# Editing a nanobody against a putative pterin-4-alpha-carbinolamine dehydratase

The target is a putative pterin-4-alpha-carbinolamine dehydratase: MSGILAPEELTEALKRLPGWSGDGEGIERTAELPGFATAIAVVDRVAAIAEQLDHHPDIDIRWRTLTFRCSTHSAGGVTARDLDLAARIEEVLAGVS

The starting nanobody, numbered sequentially along its chain: EVQLVESGGGTVQPGGSLRLSCEVSGTDISHNPVGWDRQAPGKQRELVATILGSGVKYYADSVKGRFAISRDKDKNTVYLEMNNLKPEDTAVYYCDVLELDLDDLSVTFSWGQGTQVTVSS

Folding the sequences together gives this model.
């Protein structure tokens, strides 16, 4: 009922998102960008996507290094929404490389 | 109902090329991750290549530079171009799709029946 991915499902899904790692409680992605301005632009773009989806990551900004962490707190774990958000974040990261 | 039909497998000599096709019905590949896995005799299934809905592509290290994944959104078809084939590429190749249901939060994995690729002299 909760839609929380079983360990086997998460393992299989993360194969399709090679930069992402984690467990049933959360998945995360760390990226180093060319500079601080680019990192902030990525955060702004991800924020717009998160607002549109009504699903938001935790974002850690260390100069030009970003860490995104996704989980569905209302379900108590990682769900399809987290995978969708992760794929959208990958799109943003690919667009600035 | 999601169906995936692979074709294009066969036997080639080392150094040869093949192009695999996967026709997908029952879901739109424009928004779902699709890819190729393979399984050699006595080995675990491994990811070969994947393409996200955005067009972002990933490859296993063992095939990077030799294989290319692509898709045709109009035909809902995924391709794998395999160049400079080696005996270790011998396997059954499976097309796959990962569907995300954002309303019930669940995921569904679908694979085709597979197509045999054999690289031998």
């Amino acid at each position: 009922m909760s839609g929380i991915l079983a360990p086997e499902e998460l393992t299989e899904a993360l194969k399709r998102l090679p930069g992402w790692s984690g467990d049933g409680e959360g998945i995360e992605r760390t990226a180093e960008l060319p500079g601080f301005a680019t990192a902030i632009a990525v955060v702004d773009r991800v924020a717009a996507i998160a607002e549109q989806l009504d699903h938001h990551p935790d974002i850690d900004i260390r100069w030009r290094t970003l860490t995104f962490r996704c989980s569905t707190h209302s379900a108590g774990g990682v769900t399809a929404r987290d995978l969708d958000l992760a794929a959208r974040i990958e799109e943003v990261l690919a667009g600035v490389s | 109902e999601v169906q995936l039909v692979e074709s294009g497998g066969g036997t080639v000599q080392p150094g040869g090329s093949l192009r695999l096709s996967c026709e997908v019905s029952g879901t739109d590949i424009s928004h779902n991750p699709v890819g190729w896995d393979r399984q050699a005799p006595g080995k675990q299934r491994e990811l070969v290549a994947t393409i996200l809905g955005s067009g972002v592509k990933y490859y296993a290290d063992s095939v990077k530079g030799r294989f290319a994944i692509s898709r045709d959104k109009d035909k809902n078809t995924v391709y794998l171009e395999m160049n400079n084939l080696k005996p270790e590429d011998t396997a059954v190749y499976y097309c796959d799709v990962l569907e995300l249901d954002l309303d019930d939060l669940s995921v569904t994995f679908s694979w085709g029946q597979g197509t045999q690729v054999t690289v031998s002299s």

All structures and binding effects here are computed rather than measured, so they may be mistaken.

## 1. P33->R

Binder P33, in CDR1, has no steady contact with the target. What does P33->R do?

Result: The variant is predicted to bind far worse and has no reliable pose. One possible reason is that the long, positive side chain crowds and repels nearby target R16.

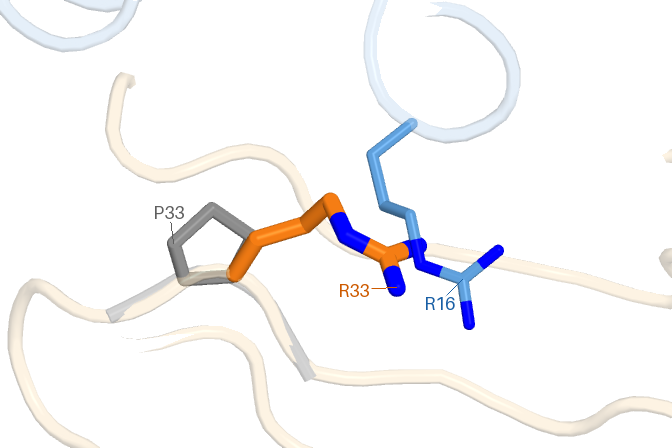
P33->R near target R16, overlaid on the earlier pose, with the old side chain gray, the new one orange and the target blue. Throughout, dashed lines are the polar contacts of just the one model drawn; the text counts only contacts that most of the models share.

## 2. L102->E

Binder L102, in CDR3, rests against target A80, R81 and D84. How does L102->E fare?

Result: It comes out far behind the starting design in the prediction, with no dependable placement. Glutamate probably gives up nonpolar packing and repels target D84, despite the positive R81 nearby.

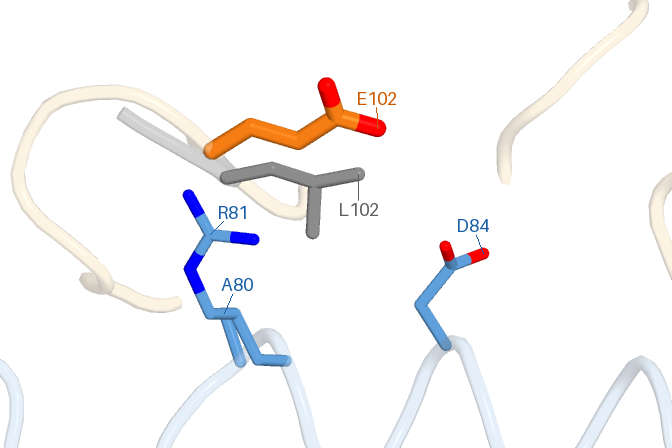
L102->E with target A80, R81 and D84.

## 3. T50->G, D96->K and L102->W

Binder T50 touches target R16, binder D96 forms a salt bridge with it, and binder L102 covers target A80, R81 and D84. What follows from T50->G, D96->K and L102->W?

Result: The calculation strongly disfavors the variant and finds no convincing pose. Reversing a charge beside target R16 is a plausible cause, though any of the edits could contribute.

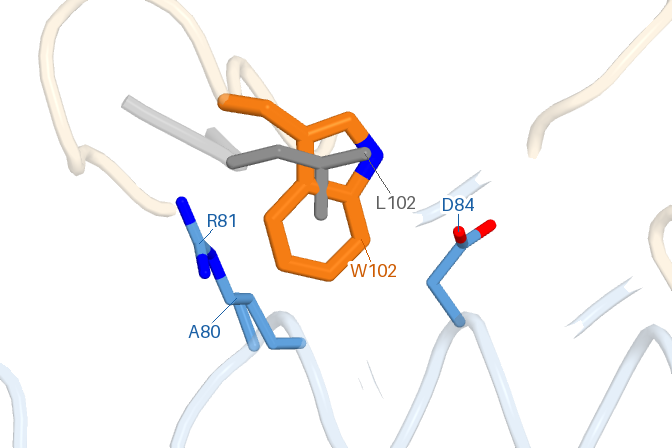
L102->W overlaid on the earlier pose, with target A80, R81 and D84.

## 4. G55->R and L105->G

Binder G55, in CDR2, has no steady partner. Binder L105 touches target G3, T79 and R81 and shares a backbone hydrogen bond with A80. What do G55->R and L105->G change?

Result: The modelled interaction gets stronger, and both edits carry forward. Binder R55 reaches target A94, and framework L47 settles against target K15 and R16. Binder G105 keeps the backbone bond, which needs no side chain. The new packing may outweigh what leucine supplied.

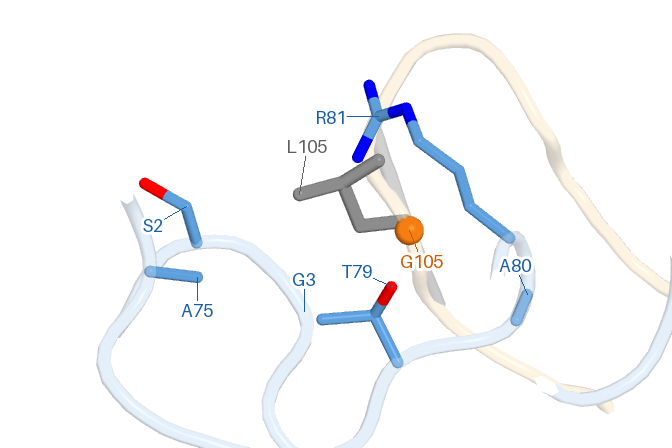
L105->G with target G3, T79, A80 and R81.

## 5. L52->I

In the best design so far, binder L52 lies against target L17 and E90. Does moving its branch point with L52->I matter?

Result: The variant is predicted to bind better, so the edit stays. I52 packs against target A87 and E91, and binder H31 gains a hydrogen bond to E91. Isoleucine's shape seems to suit this helix face.

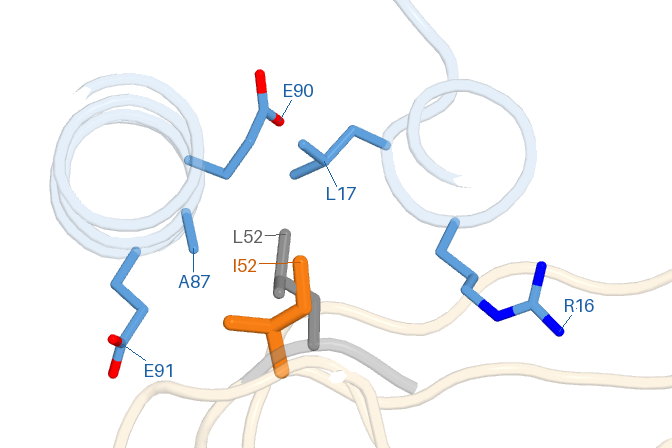
L52->I with target L17, A87, E90 and E91.

## 6. L100->Q, V107->W and F109->Y

Binder L100 meets target A80, L83 and D84; binder V107 meets target L5, A80 and L83; binder F109 meets target E9, E12 and A13. How do L100->Q, V107->W and F109->Y compare?

Result: They are far inferior by the score, and no trustworthy pose emerges. Added polarity and bulk probably disrupt this nonpolar face of CDR3.

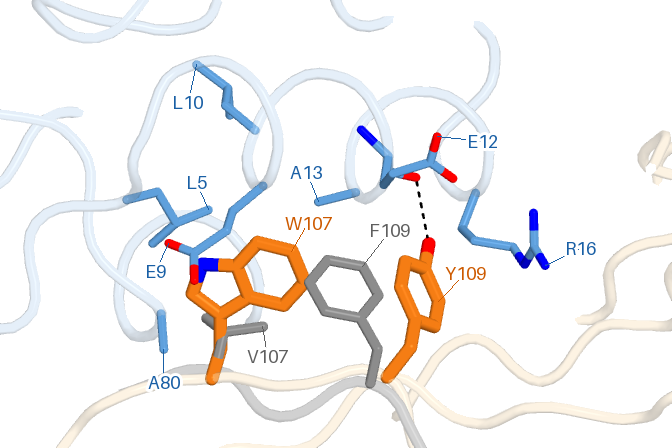
V107->W and F109->Y with target L5, E9, E12, A13 and A80.

## 7. R55->N and G105->L

Binder R55 now only grazes target A94 and G95, while binder G105 bonds to the backbone of target A80. What happens with R55->N and G105->L?

Result: The pair comes out behind in the prediction. L105 regains target T79 and R81, but N55 finds no steady partner, and binder H31 lets go of target R88 and E91. These losses may outweigh the restored packing.

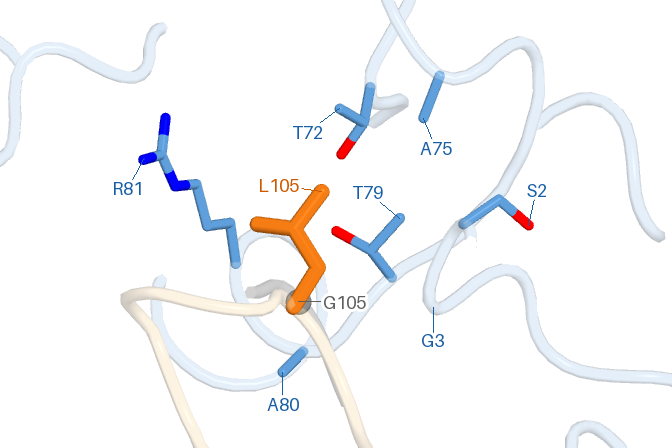
G105->L with target T79, A80 and R81.

## 8. I29->V, Y58->S and D104->S

Binder I29 has no lasting contact, Y58 touches target P18 and hydrogen-bonds to E90, and binder D104 brushes the target's N terminus. What comes of I29->V, Y58->S and D104->S?

Result: The calculation favors the variant, making it the best design so far. S58 keeps target P18 but loses the hydrogen bond, while V29 and S104 remain peripheral. Binder L102 regains target A80, and binder V107 trades target L83 for E9. These shifts do not clearly explain the gain.

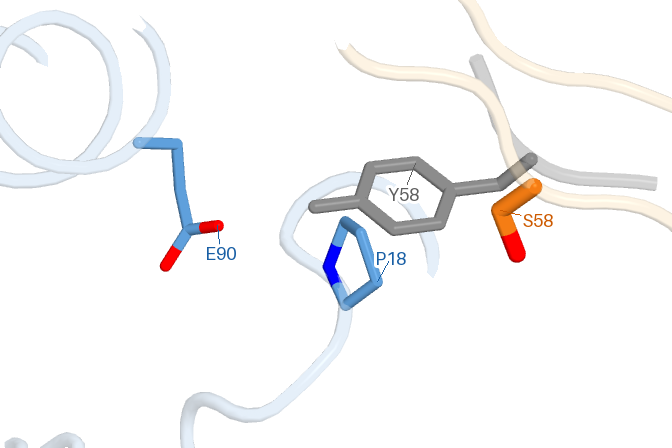
Y58->S with target P18 and E90.

## 9. I52->K and L102->F

Binder I52 sits on target A87 and E91, and binder L102 on target A80, R81 and D84. What is the effect of I52->K with L102->F?

Result: The modelled interaction gets much weaker, even though K52 forms a salt bridge with target E91. F102 leaves target A80 and reaches L53 and H55, while binder H31 loses its contacts. The new charge pair apparently cannot repay the disturbed fit.

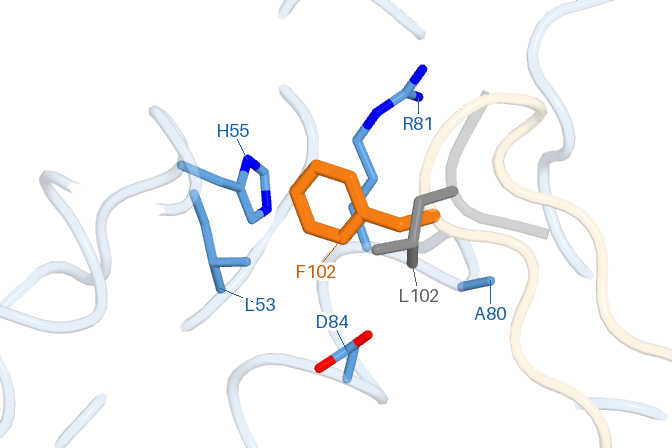
L102->F with target L53, H55, A80, R81 and D84.

## 10. P33->L, V56->I and V107->Y

Binder P33 now touches target R16, binder V56 touches target E90 and E91, and binder V107 touches target L5, E9 and A80. Where do P33->L, V56->I and V107->Y lead?

Result: The variant is predicted to bind much worse. L33 adds target L17, I56 adds target A94, and Y107 hydrogen-bonds to target E9 but leaves A80. Binder H31 and I52 both lose target E91, suggesting that the larger side chains displace useful contacts.

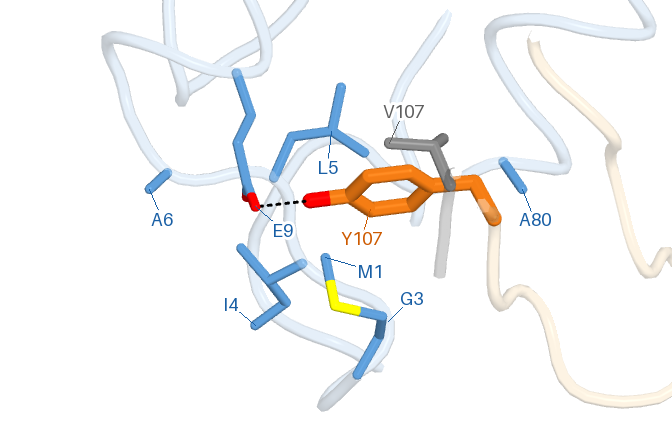
V107->Y with target L5, E9 and A80.

## 11. I52->W, L100->H and S106->R

Binder I52 contacts target A87 and E91, binder L100 contacts target A80, L83 and D84, and binder S106 skims target G3 and A80. How do I52->W, L100->H and S106->R perform?

Result: They fall far behind in the prediction. W52 spreads over target R16, L17, L83 and A87, H100 loses target L83, and R106 stays marginal. Binder D37 loses its salt bridge to target R16, and binder H31 disengages. Tryptophan may act as a wedge, though its effect is not isolated.

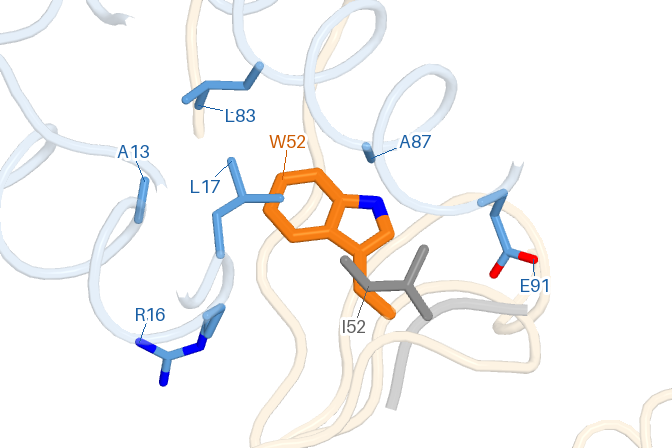
I52->W with target R16, L17, L83, A87 and E91.

## 12. R55->K and G105->L

Binder R55 leans on target A94, and binder G105 has its backbone bond to target A80. What about R55->K with G105->L?

Result: The variant is about level by the score and is not kept. K55 just reaches target A94, while L105 adds target G3, T79 and R81. Comparison with variant 7 hints that a long, positive side chain suits position 55, perhaps because target E90 and E91 are nearby.

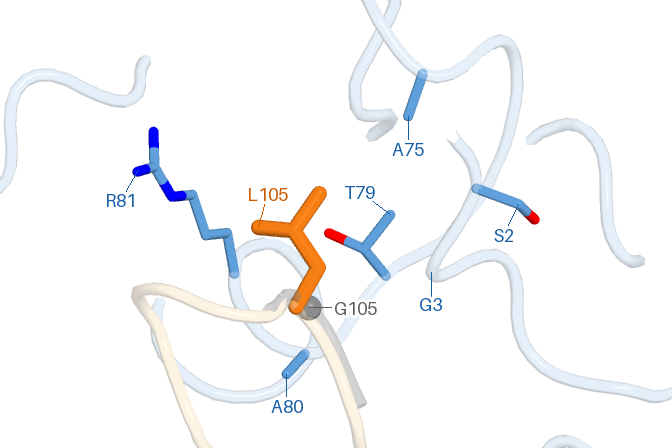
G105->L with target G3, T79, A80 and R81.

## 13. H31->D and T50->Q

Binder H31 packs against target R88 and hydrogen-bonds to E91, while binder T50 touches target R16. What do H31->D and T50->Q bring?

Result: The calculation disfavors them. D31 has no steady contact, possibly because target E91 repels it. Q50 still touches target R16, but binder P33 and D37 lose that arginine, which may reflect crowding.

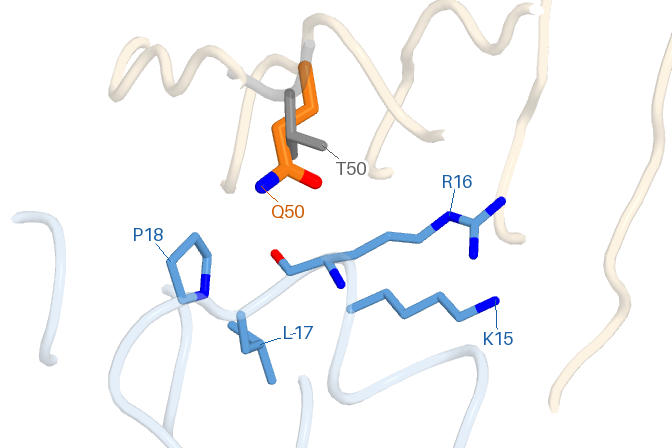
T50->Q with target K15, R16, L17 and P18.

## 14. D103->Y

Binder D103 has a backbone hydrogen bond with target R81. Does D103->Y make a difference?

Result: Predicted binding is about the same, and D103 stays. Y103 preserves the bond, as might be expected of a backbone contact, although binder L102 slips off target A80.

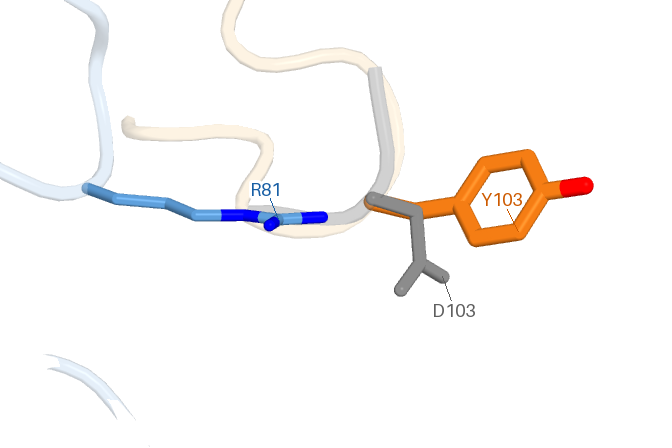
D103->Y with target R81.

## 15. D103->T

How does D103->T behave at that same binder position, with its backbone bond to target R81?

Result: The modelled interaction hardly changes in strength, and the edit is dropped. T103 has no steady contact, and binder L102 loses both target A80 and its own backbone bond to R81. These contacts appear dispensable.

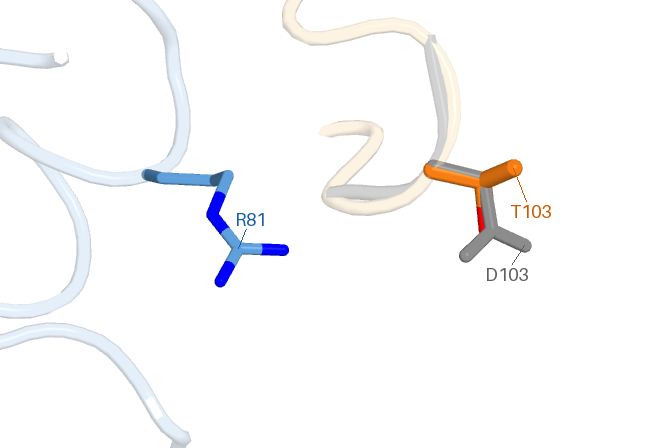
D103->T with target R81.

## 16. H31->E and I52->S

Binder H31 engages target R88 and E91, and binder I52 lies on target A87 and E91. What is the outcome of H31->E with I52->S?

Result: The variant is inferior by the score. Neither new residue holds a steady contact. Glutamate probably repels target E91, and serine may be too small to replace isoleucine's packing.

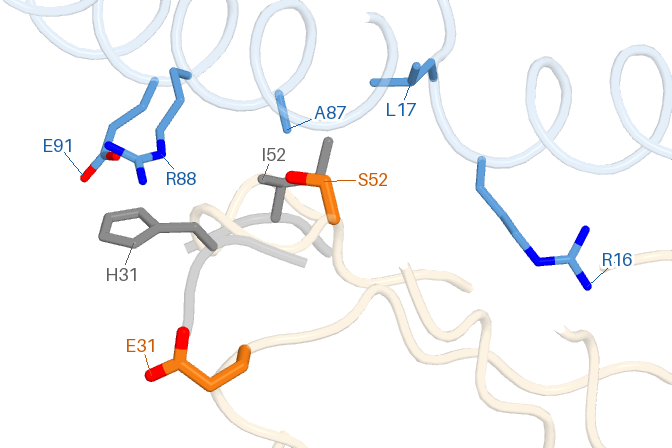
I52->S and H31->E with target A87, R88 and E91.

## 17. D103->Y and G105->L

Binder D103 and G105 make backbone hydrogen bonds with target R81 and A80, respectively. What happens when D103->Y joins G105->L?

Result: The prediction is roughly a tie, so neither edit is kept. Y103 has no lasting contact, while L105 retains the backbone bond and adds target G3, T79 and R81. Since D103->Y alone is also neutral, glycine and leucine seem interchangeable at 105, which points indirectly to G55->R for the gain in variant 4.

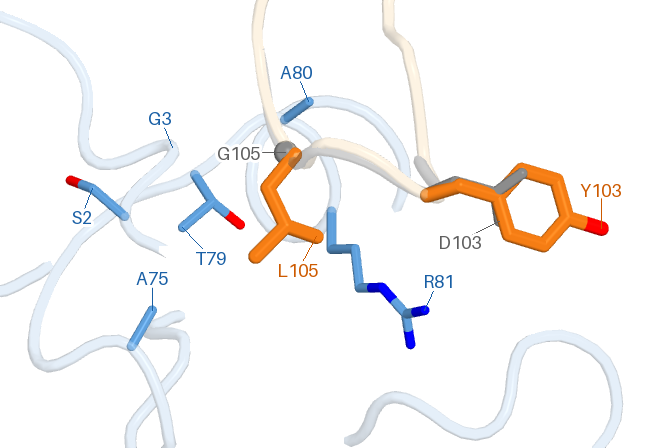
G105->L and D103->Y with target G3, T79, A80 and R81.

## The final design and what the target wants

The best design overall is variant 8: EVQLVESGGGTVQPGGSLRLSCEVSGTDVSHNPVGWDRQAPGKQRELVATIIGSRVKSYADSVKGRFAISRDKDKNTVYLEMNNLKPEDTAVYYCDVLELDLDSGSVTFSWGQGTQVTVSS

It carries I29->V, L52->I, G55->R, Y58->S, D104->S and L105->G. It is predicted to bind far better than the starting design, with a confidently modelled interface.

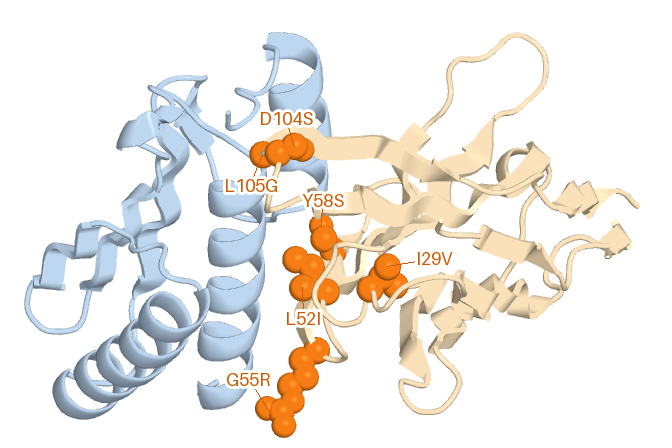
The final complex, with the target pale blue, the binder pale orange and side chains that differ from the start as orange spheres.

The predictions favor a binder that surrounds target R16, with acidic D37 and D96 forming salt bridges and P33, L47, T50 and F109 packing around it. In CDR3, they favor moderately sized nonpolar side chains: L98 on target A13, L100 and L102 along the target helix from A80 to D84, and V107 near target L5. Binder position 105 keeps its backbone bond as either glycine or leucine, and 103 tolerates aspartate, tyrosine or threonine.

Along the target stretch from A87 to A94, the predictions favor histidine at binder position 31, isoleucine at 52 and probably arginine or lysine at 55. Only L52->I shows a gain as a single edit.

They disfavor arginine at binder position 33 and glutamate at 102. Less certainly, because the edits come in groups, they also disfavor acids at 31, charge reversal at 96, polar residues at 52 or 100, and large aromatics at 52, 102 or 107. Extra contacts, even a salt bridge, do not assure better predicted binding when the surrounding fit is disturbed.